Target: DUF4143 domain-containing protein from Jeotgalibacillus

Target sequence: MSIPKVDFYFGALLSHLVSRGFSPVMKEGGQDRRIYALKNEVDSYLIYAKYSFTPRFKKESRIWTFSFYDTEMEKTLRSRYDSQYLFAFICGEEDLENTEIILLTASEVSECIKTSEAGRKWLTIEMADRKRTLTVRGSAHTGPGYSLKITRSTDQRLEELPTMLF

Starting binder: QPSKGLYKYTDEELEENSKFLKKNLKAVLEYIKEGNDSKLMREYKKMLREFLAGISAEQAKRKAQQ

Folding the sequences together gives this model.
Amino acid sequence: MSIPKVDFYFGALLSHLVSRGFSPVMKEGGQDRRIYALKNEVDSYLIYAKYSFTPRFKKESRIWTFSFYDTEMEKTLRSRYDSQYLFAFICGEEDLENTEIILLTASEVSECIKTSEAGRKWLTIEMADRKRTLTVRGSAHTGPGYSLKITRSTDQRLEELPTMLF
Amino acid sequence: QPSKGLYKYTDEELEENSKFLKKNLKAVLEYIKEGNDSKLMREYKKMLREFLAGISAEQAKRKAQQ
């Protein structure tokens, strides 16, 4: 994939945030993940953003996988910036118009990957084609059927930032 | 103005982001020129131009205030 395609996946996140009235400022750039700042009158938030554009297609769903090295997640979840962290997973396909933005809290991500445990960290987001429901699983989930269900939209989560991050 | 909140960032943050957004705009324009001229790419181009204009306006306002 060319460098322009990477910028377009992160651009989908920027476009979403700007259309909702935010002014995201990139604090850390990169090819596999970026960190953006969002500020309001009271709080500062950081968004750890990562993209995937190669979902696995199942009969009635699609699944994106995101992988992390231990040090990356440990550094991010222990944030040195004293800001509330959010995680934006950019779930794309080769057709950029089908990109979905999934917003998770640091607590939700930590529950899925348990950064205190050794080993490779991963997280999957599964979207059911018909119902558009979202199921998040991660390397911390040991039993069959365990998962985190996301019942509120990204727009709802953005509107509830002060309370969602409490 | 569509991008509220720009006044909260430092001069350095605005300048660094402006440079990055200009790089992104150049990449989008090249992508469109290569035959990838879609509705989504045109919307992204529009967003980048509007955001850069917002940053430029905020920087100009600060220079007028010293």

All structures and binding outcomes reported here were computed, and none was measured.

## Step 1: Position 44

The first edit changed tyrosine 44 to leucine in the binder's second helix, where the ring lay against target Phe8 and Gly11. In short, binding was likely unchanged, and the starting design remained the current lead. The variant could not be placed reliably, leaving the leucine's contacts unknown.

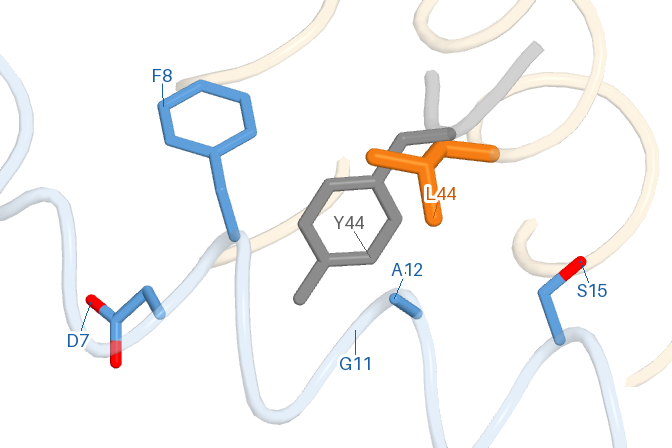
Tyrosine 44 (gray) to leucine (orange), with target residues including Phe8 and Gly11 in blue. Throughout, dashed lines are the polar contacts of just the one model drawn; the discussion ignores those that don't recur across predictions.

## Step 2: Position 13

Glutamate 13 to arginine replaced a first-helix residue that formed a salt bridge with target Lys27. The edit probably left the binder holding the target less tightly, and was dropped. No dependable pose emerged, but a positive charge facing Lys27 would plausibly turn attraction into repulsion.

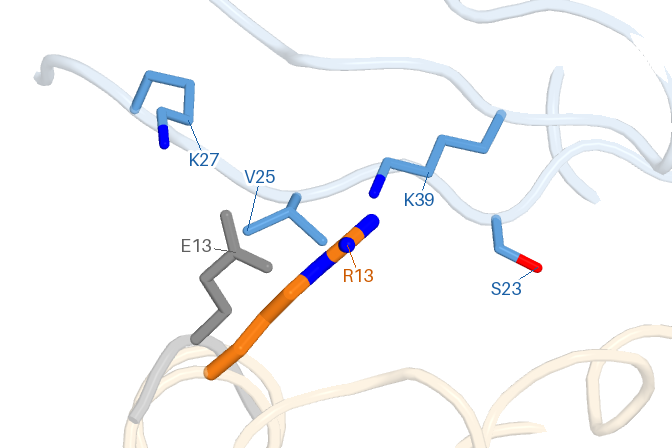
Glutamate 13 to arginine, near target Lys27 and Lys39.

## Step 3: Positions 3 and 20

Serine 3 to phenylalanine, in the binder's N-terminal loop, accompanied phenylalanine 20 to leucine in the first helix. The serine grazed target Val18 and Ser23, while Phe20 rested on target Met26. This form was predicted to perform on a par with the current lead and was not kept. Phe3 contacted Val18 and made a backbone hydrogen bond to Ser23, and Leu20 still met Met26. The edits may have been neutral or offset each other.

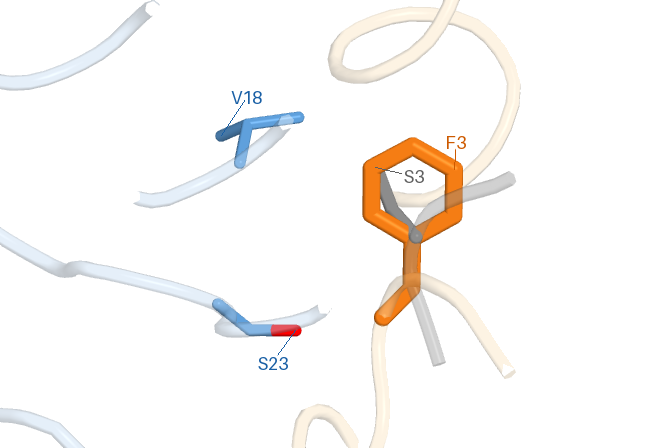
Serine 3 to phenylalanine, beside target Val18 and Ser23.

## Step 4: Positions 13 and 27

Glutamate 13 to alanine and alanine 27 to leucine altered the first helix, at the bridge to target Lys27 and a marginal contact with target Phe8. The variant was computed to be a weaker binder than the current lead and was discarded. Its placement was uncertain. Losing the salt bridge would fit step 2, although the leucine could also have contributed.

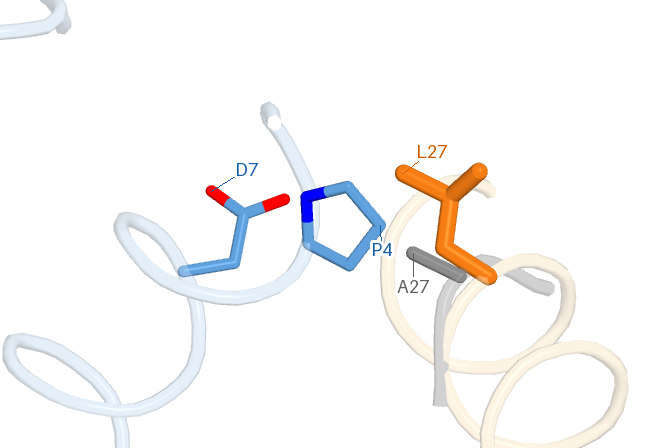
Alanine 27 to leucine, overlaid on the earlier design's pose, with target Pro4 and Asp7.

## Step 5: Position 51

Phenylalanine 51 to aspartate replaced a second-helix ring that covered target Val18, Ser23 and Pro24. Built from the current lead, the variant was modelled as the weaker binder and set aside. It had no reliable pose, but a small, charged group probably suited this largely nonpolar patch poorly.

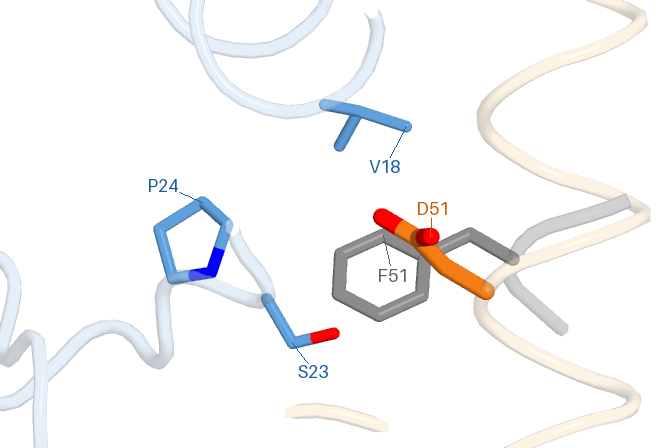
Phenylalanine 51 to aspartate, with target Val18, Ser23 and Pro24.

## Step 6: Position 6

Leucine 6 to glutamine changed a binder loop residue that leaned on target Ser23. In brief, binding was likely worse, and leucine stayed. The new contacts were unresolved, though a polar amide may have packed less well than the leucine.

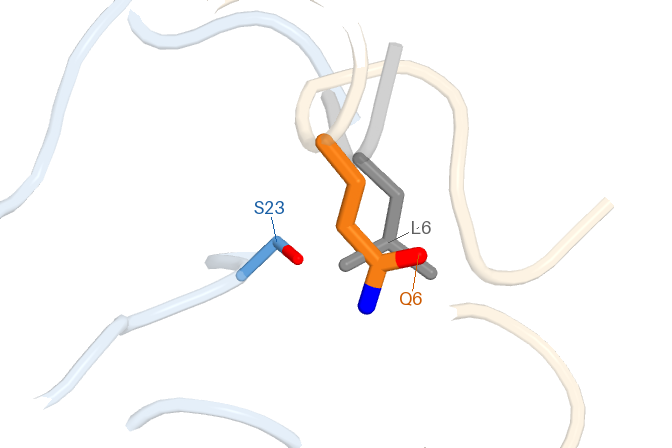
Leucine 6 to glutamine, beside target Ser23.

## Step 7: Positions 8 and 17

Lysine 8 to arginine was paired with asparagine 17 to valine. The loop lysine touched target Lys39 and hydrogen-bonded to the Asn40 backbone; the first-helix asparagine touched target Val25 and bonded to the Met26 backbone. The pair probably loosened binding and was not retained. No trustworthy pose was obtained. Valine cannot form side-chain hydrogen bonds and is less suited to helices, but neither edit was tested alone.

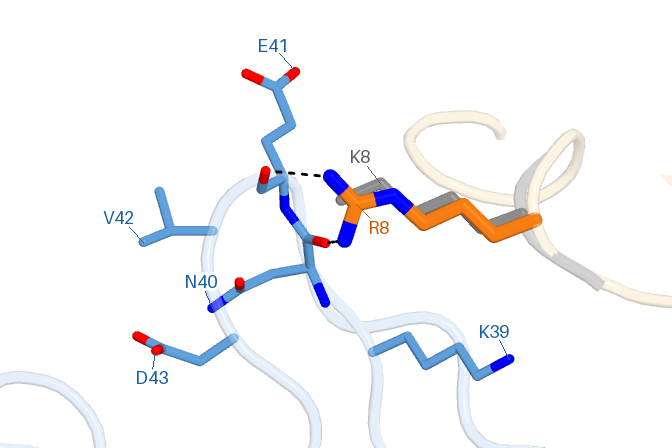
Lysine 8 to arginine, near target Lys39, Asn40 and Glu41.

## Step 8: Position 20

Phenylalanine 20 to tyrosine added a hydroxyl to the first-helix ring on target Met26. This form was predicted to perform better than the current lead and replaced it. Tyr20 kept the packing and hydrogen-bonded to target Arg34, suggesting that the site suited a ring with a polar tip. Binder Lys8 and Tyr44 also gained bonds to the target backbone at Glu41 and Phe8, respectively.

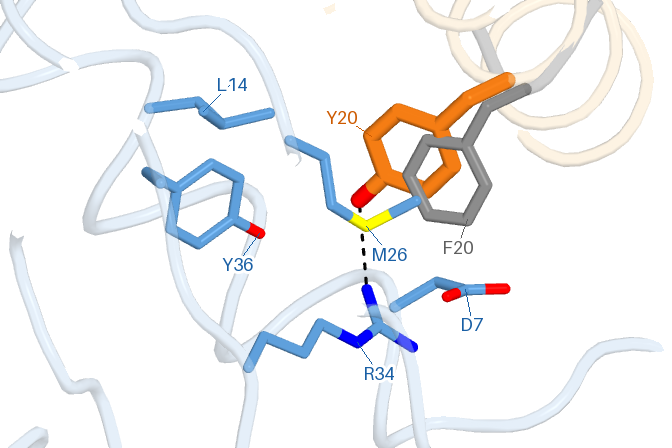
Phenylalanine 20 to tyrosine, with target Met26, Arg34 and Tyr36.

## Step 9: Positions 6 and 31

Leucine 6 to tryptophan came with tyrosine 31 to arginine. The loop leucine contacted target Ser23, and the first-helix tyrosine lay on target Ile3 and Phe8. The variant was computed to be a far weaker binder than the current lead and was dropped. It could not be positioned with confidence. Crowding in the loop or a charge against nonpolar residues could each have been responsible.

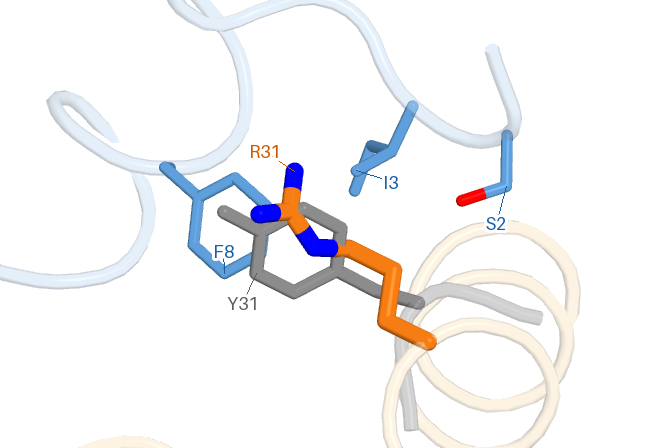
Tyrosine 31 to arginine, near target Ile3 and Phe8.

## Step 10: Position 44

Tyrosine 44 to glutamate replaced a second-helix residue that now contacted target Phe8, Gly11, Ala12 and Ser15, bonding to the Phe8 and Ala12 backbones. Relative to the current lead, the variant was modelled as much the weaker binder and was rejected. Its pose was unresolved. Since leucine had been tolerated earlier, burying a charge probably cost more than losing the ring.

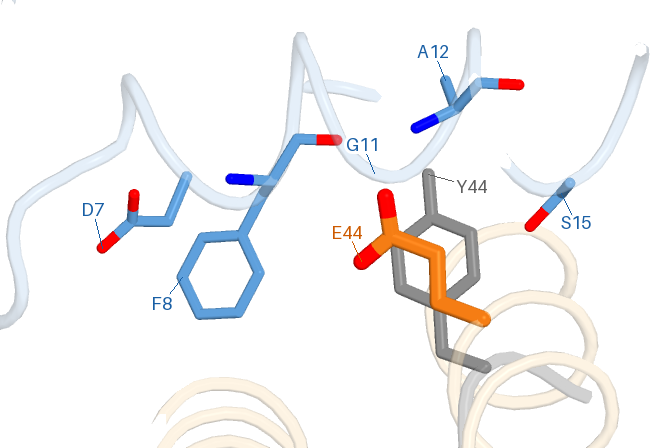
Tyrosine 44 to glutamate, with target Phe8, Gly11, Ala12 and Ser15.

## Step 11: Positions 4 and 17

Lysine 4 to glutamine accompanied asparagine 17 to phenylalanine. The loop lysine made a backbone hydrogen bond to target Ser23, and the asparagine bonded to the target backbone at Pro24 and Met26. In short, binding was likely worse, and neither edit was kept. Gln4 preserved its bond, while Phe17 lay against target Leu14, Val25 and Met26 without hydrogen bonding. Binder Tyr44 also lost its bonds to the target backbone. The added packing may not have repaid these losses, though the lysine's removal could also have mattered.

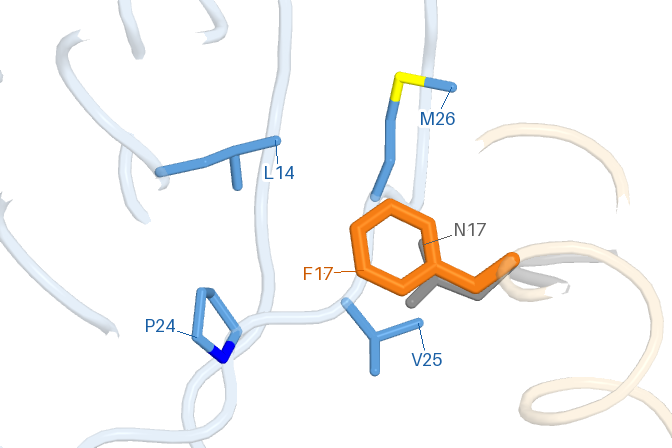
Asparagine 17 to phenylalanine, with target Leu14, Pro24, Val25 and Met26.

## Step 12: Positions 7 and 17

Tyrosine 7 to glutamate accompanied asparagine 17 to glutamine. The loop tyrosine only brushed target Glu41, whereas the asparagine bonded to the target backbone at Pro24 and Met26. The pair probably left the binder holding much more tightly, and the variant became the current lead. Glu7 made no lasting contact, Gln17 kept both bonds, and binder Tyr20 gained packing and a hydrogen bond with target Tyr36. Binder Lys8 lost its bonds to target Asn40 and Glu41. The longer amide may have let the helix settle better, but the contacts did not clearly explain so large a gain, and neither edit was isolated.

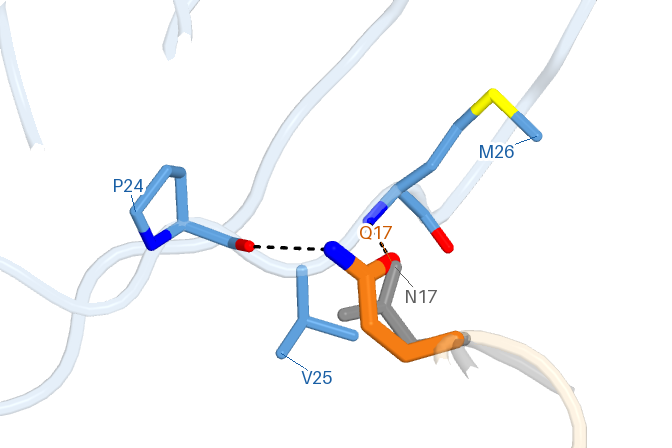
Asparagine 17 to glutamine, with target Pro24, Val25 and Met26.

## Step 13: Position 20

Tyrosine 20 to glutamate replaced the binder residue that contacted target Leu14, Met26 and Tyr36 and hydrogen-bonded to Arg34 and Tyr36. This form was predicted to perform far worse than the current lead, so tyrosine stayed. Glu20 still touched Met26 and formed a salt bridge with Arg34, but sat near target Asp7, while binder Lys23 approached Arg34. Like-charge repulsion and reduced packing probably outweighed the bridge.

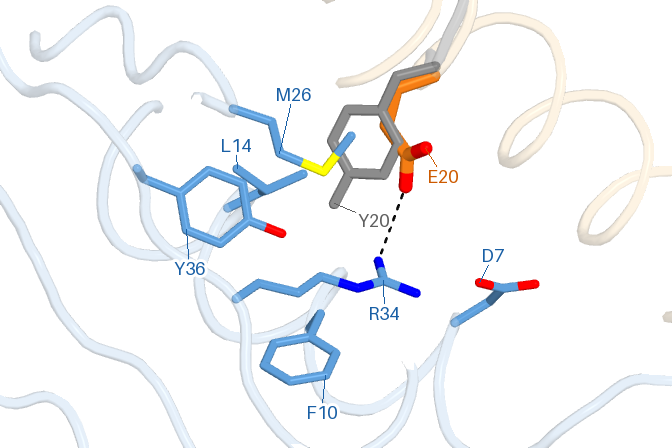
Tyrosine 20 to glutamate, with target Asp7, Met26, Arg34 and Tyr36.

## Step 14: Positions 9 and 44

Tyrosine 9 to isoleucine was combined with tyrosine 44 to leucine. In the binder loop, Tyr9 touched target Val25 and Lys39 and bonded to the Ser23, Ala37 and Lys39 backbones; Tyr44 lay along the target helix around Gly11. The variant was computed to be a far weaker binder than the current lead and was discarded. No reliable pose emerged. Leucine's earlier tolerance pointed to the loss of Tyr9, although Tyr44 had gained contacts since then.

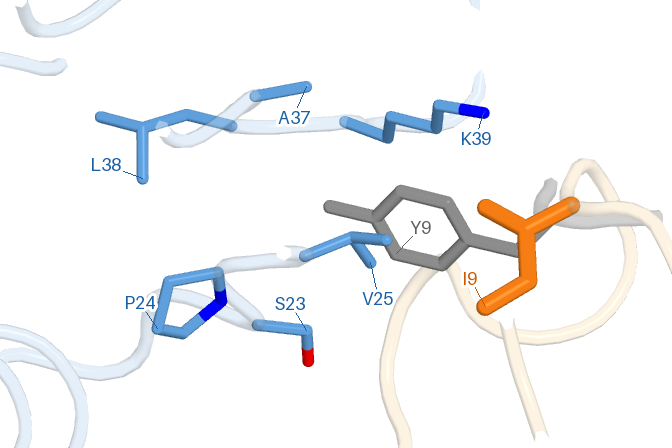
Tyrosine 9 to isoleucine, with target Ser23, Val25, Ala37 and Lys39.

## Step 15: Positions 3 and 4

Serine 3 to tyrosine and lysine 4 to tyrosine changed neighboring loop residues that both contacted target Ser23. Derived from the current lead, the variant was modelled as the weaker binder and set aside. Tyr3 reached target Val18, and Tyr4 kept the backbone bond while touching target Glu41. Binder Glu13 lost a salt bridge to target Lys39, which may have contributed.

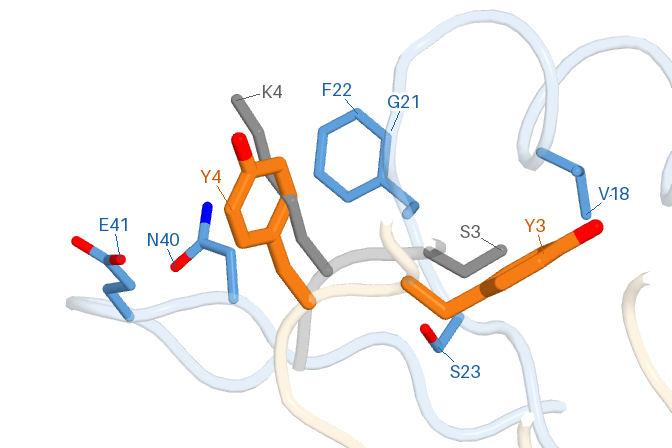
Serine 3 to tyrosine and lysine 4 to tyrosine, with target Val18, Ser23 and Glu41.

## Step 16: Position 4

Lysine 4 to phenylalanine altered the loop residue whose backbone bonded to target Ser23. In brief, binding was likely worse, and lysine stayed. Phe4 kept that bond and added contact with target Gly21, so the contacts did not explain the decline. A preference for lysine's charge would fit steps 11 and 15 as well.

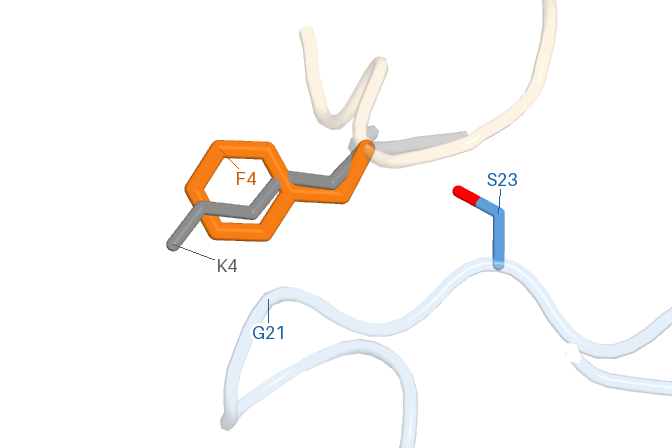
Lysine 4 to phenylalanine, beside target Gly21 and Ser23.

## Step 17: Position 24

Asparagine 24 to phenylalanine replaced a first-helix residue that scarcely reached target Asp7 and Leu14. The edit probably tightened binding and was carried forward. Phe24 lay across target Asp7, Phe8, Gly11 and Leu14, plausibly filling the space above the glycine. This apparently outweighed binder Tyr20 losing its bond to target Arg34 and its packing against Tyr36.

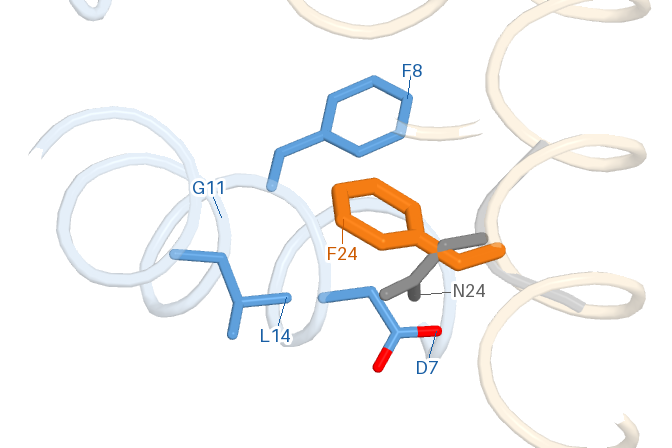
Asparagine 24 to phenylalanine, with target Asp7, Phe8, Gly11 and Leu14.

## Step 18: Position 21

Leucine 21 to isoleucine changed a first-helix residue in slight contact with target Leu14. This form was predicted to perform on a par with the current lead and was not adopted. Binder Tyr20 regained packing against target Tyr36, but Ile21 remained peripheral, probably explaining why the swap mattered little.

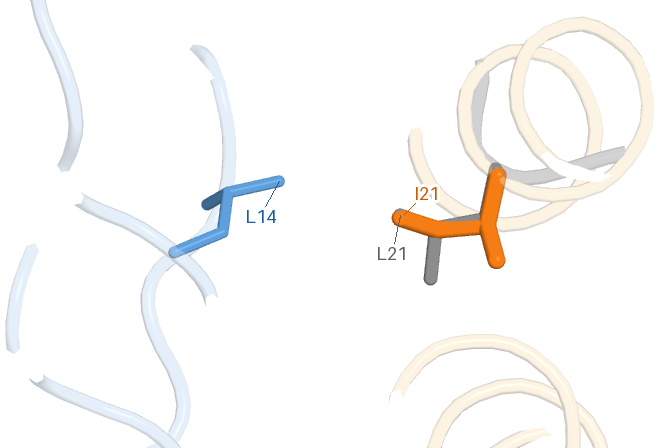
Leucine 21 to isoleucine, near target Leu14.

## Final design and target preferences

The best design came from step 17 and was predicted to bind far better than the start. It carried tyrosine 7 to glutamate, asparagine 17 to glutamine, phenylalanine 20 to tyrosine and asparagine 24 to phenylalanine.

Final binder: QPSKGLEKYTDEELEEQSKYLKKFLKAVLEYIKEGNDSKLMREYKKMLREFLAGISAEQAKRKAQQ

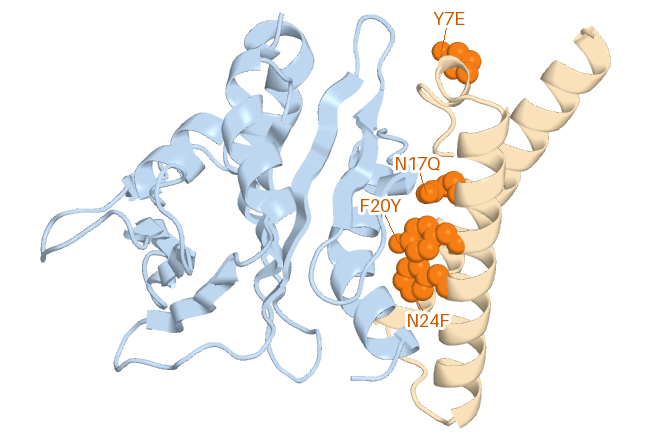
The final complex, with the target pale blue, the binder pale orange and side chains that differ from the start as orange spheres.

The predictions favored large, uncharged binder side chains along the target helix from Phe8 to Val18, notably Phe24, Tyr44 and Phe51, supported by Tyr31 and Met47. Around the target's strands, they favored side chains that hydrogen-bonded to backbone, as binder Tyr9 and Gln17 did, although both positions were edited only in pairs. They also preferred a hydroxyl-bearing ring at binder position 20, an acid at 13 facing target Lys27 and Lys39, and retention of lysine at 4 and leucine at 6.

The predictions disfavored acids at binder positions 20, 44 and 51 and a positive charge at 13. Variants with nonpolar residues at 9 or 17 also fared worse, and none that added aromatic bulk to the N-terminal loop improved predicted binding.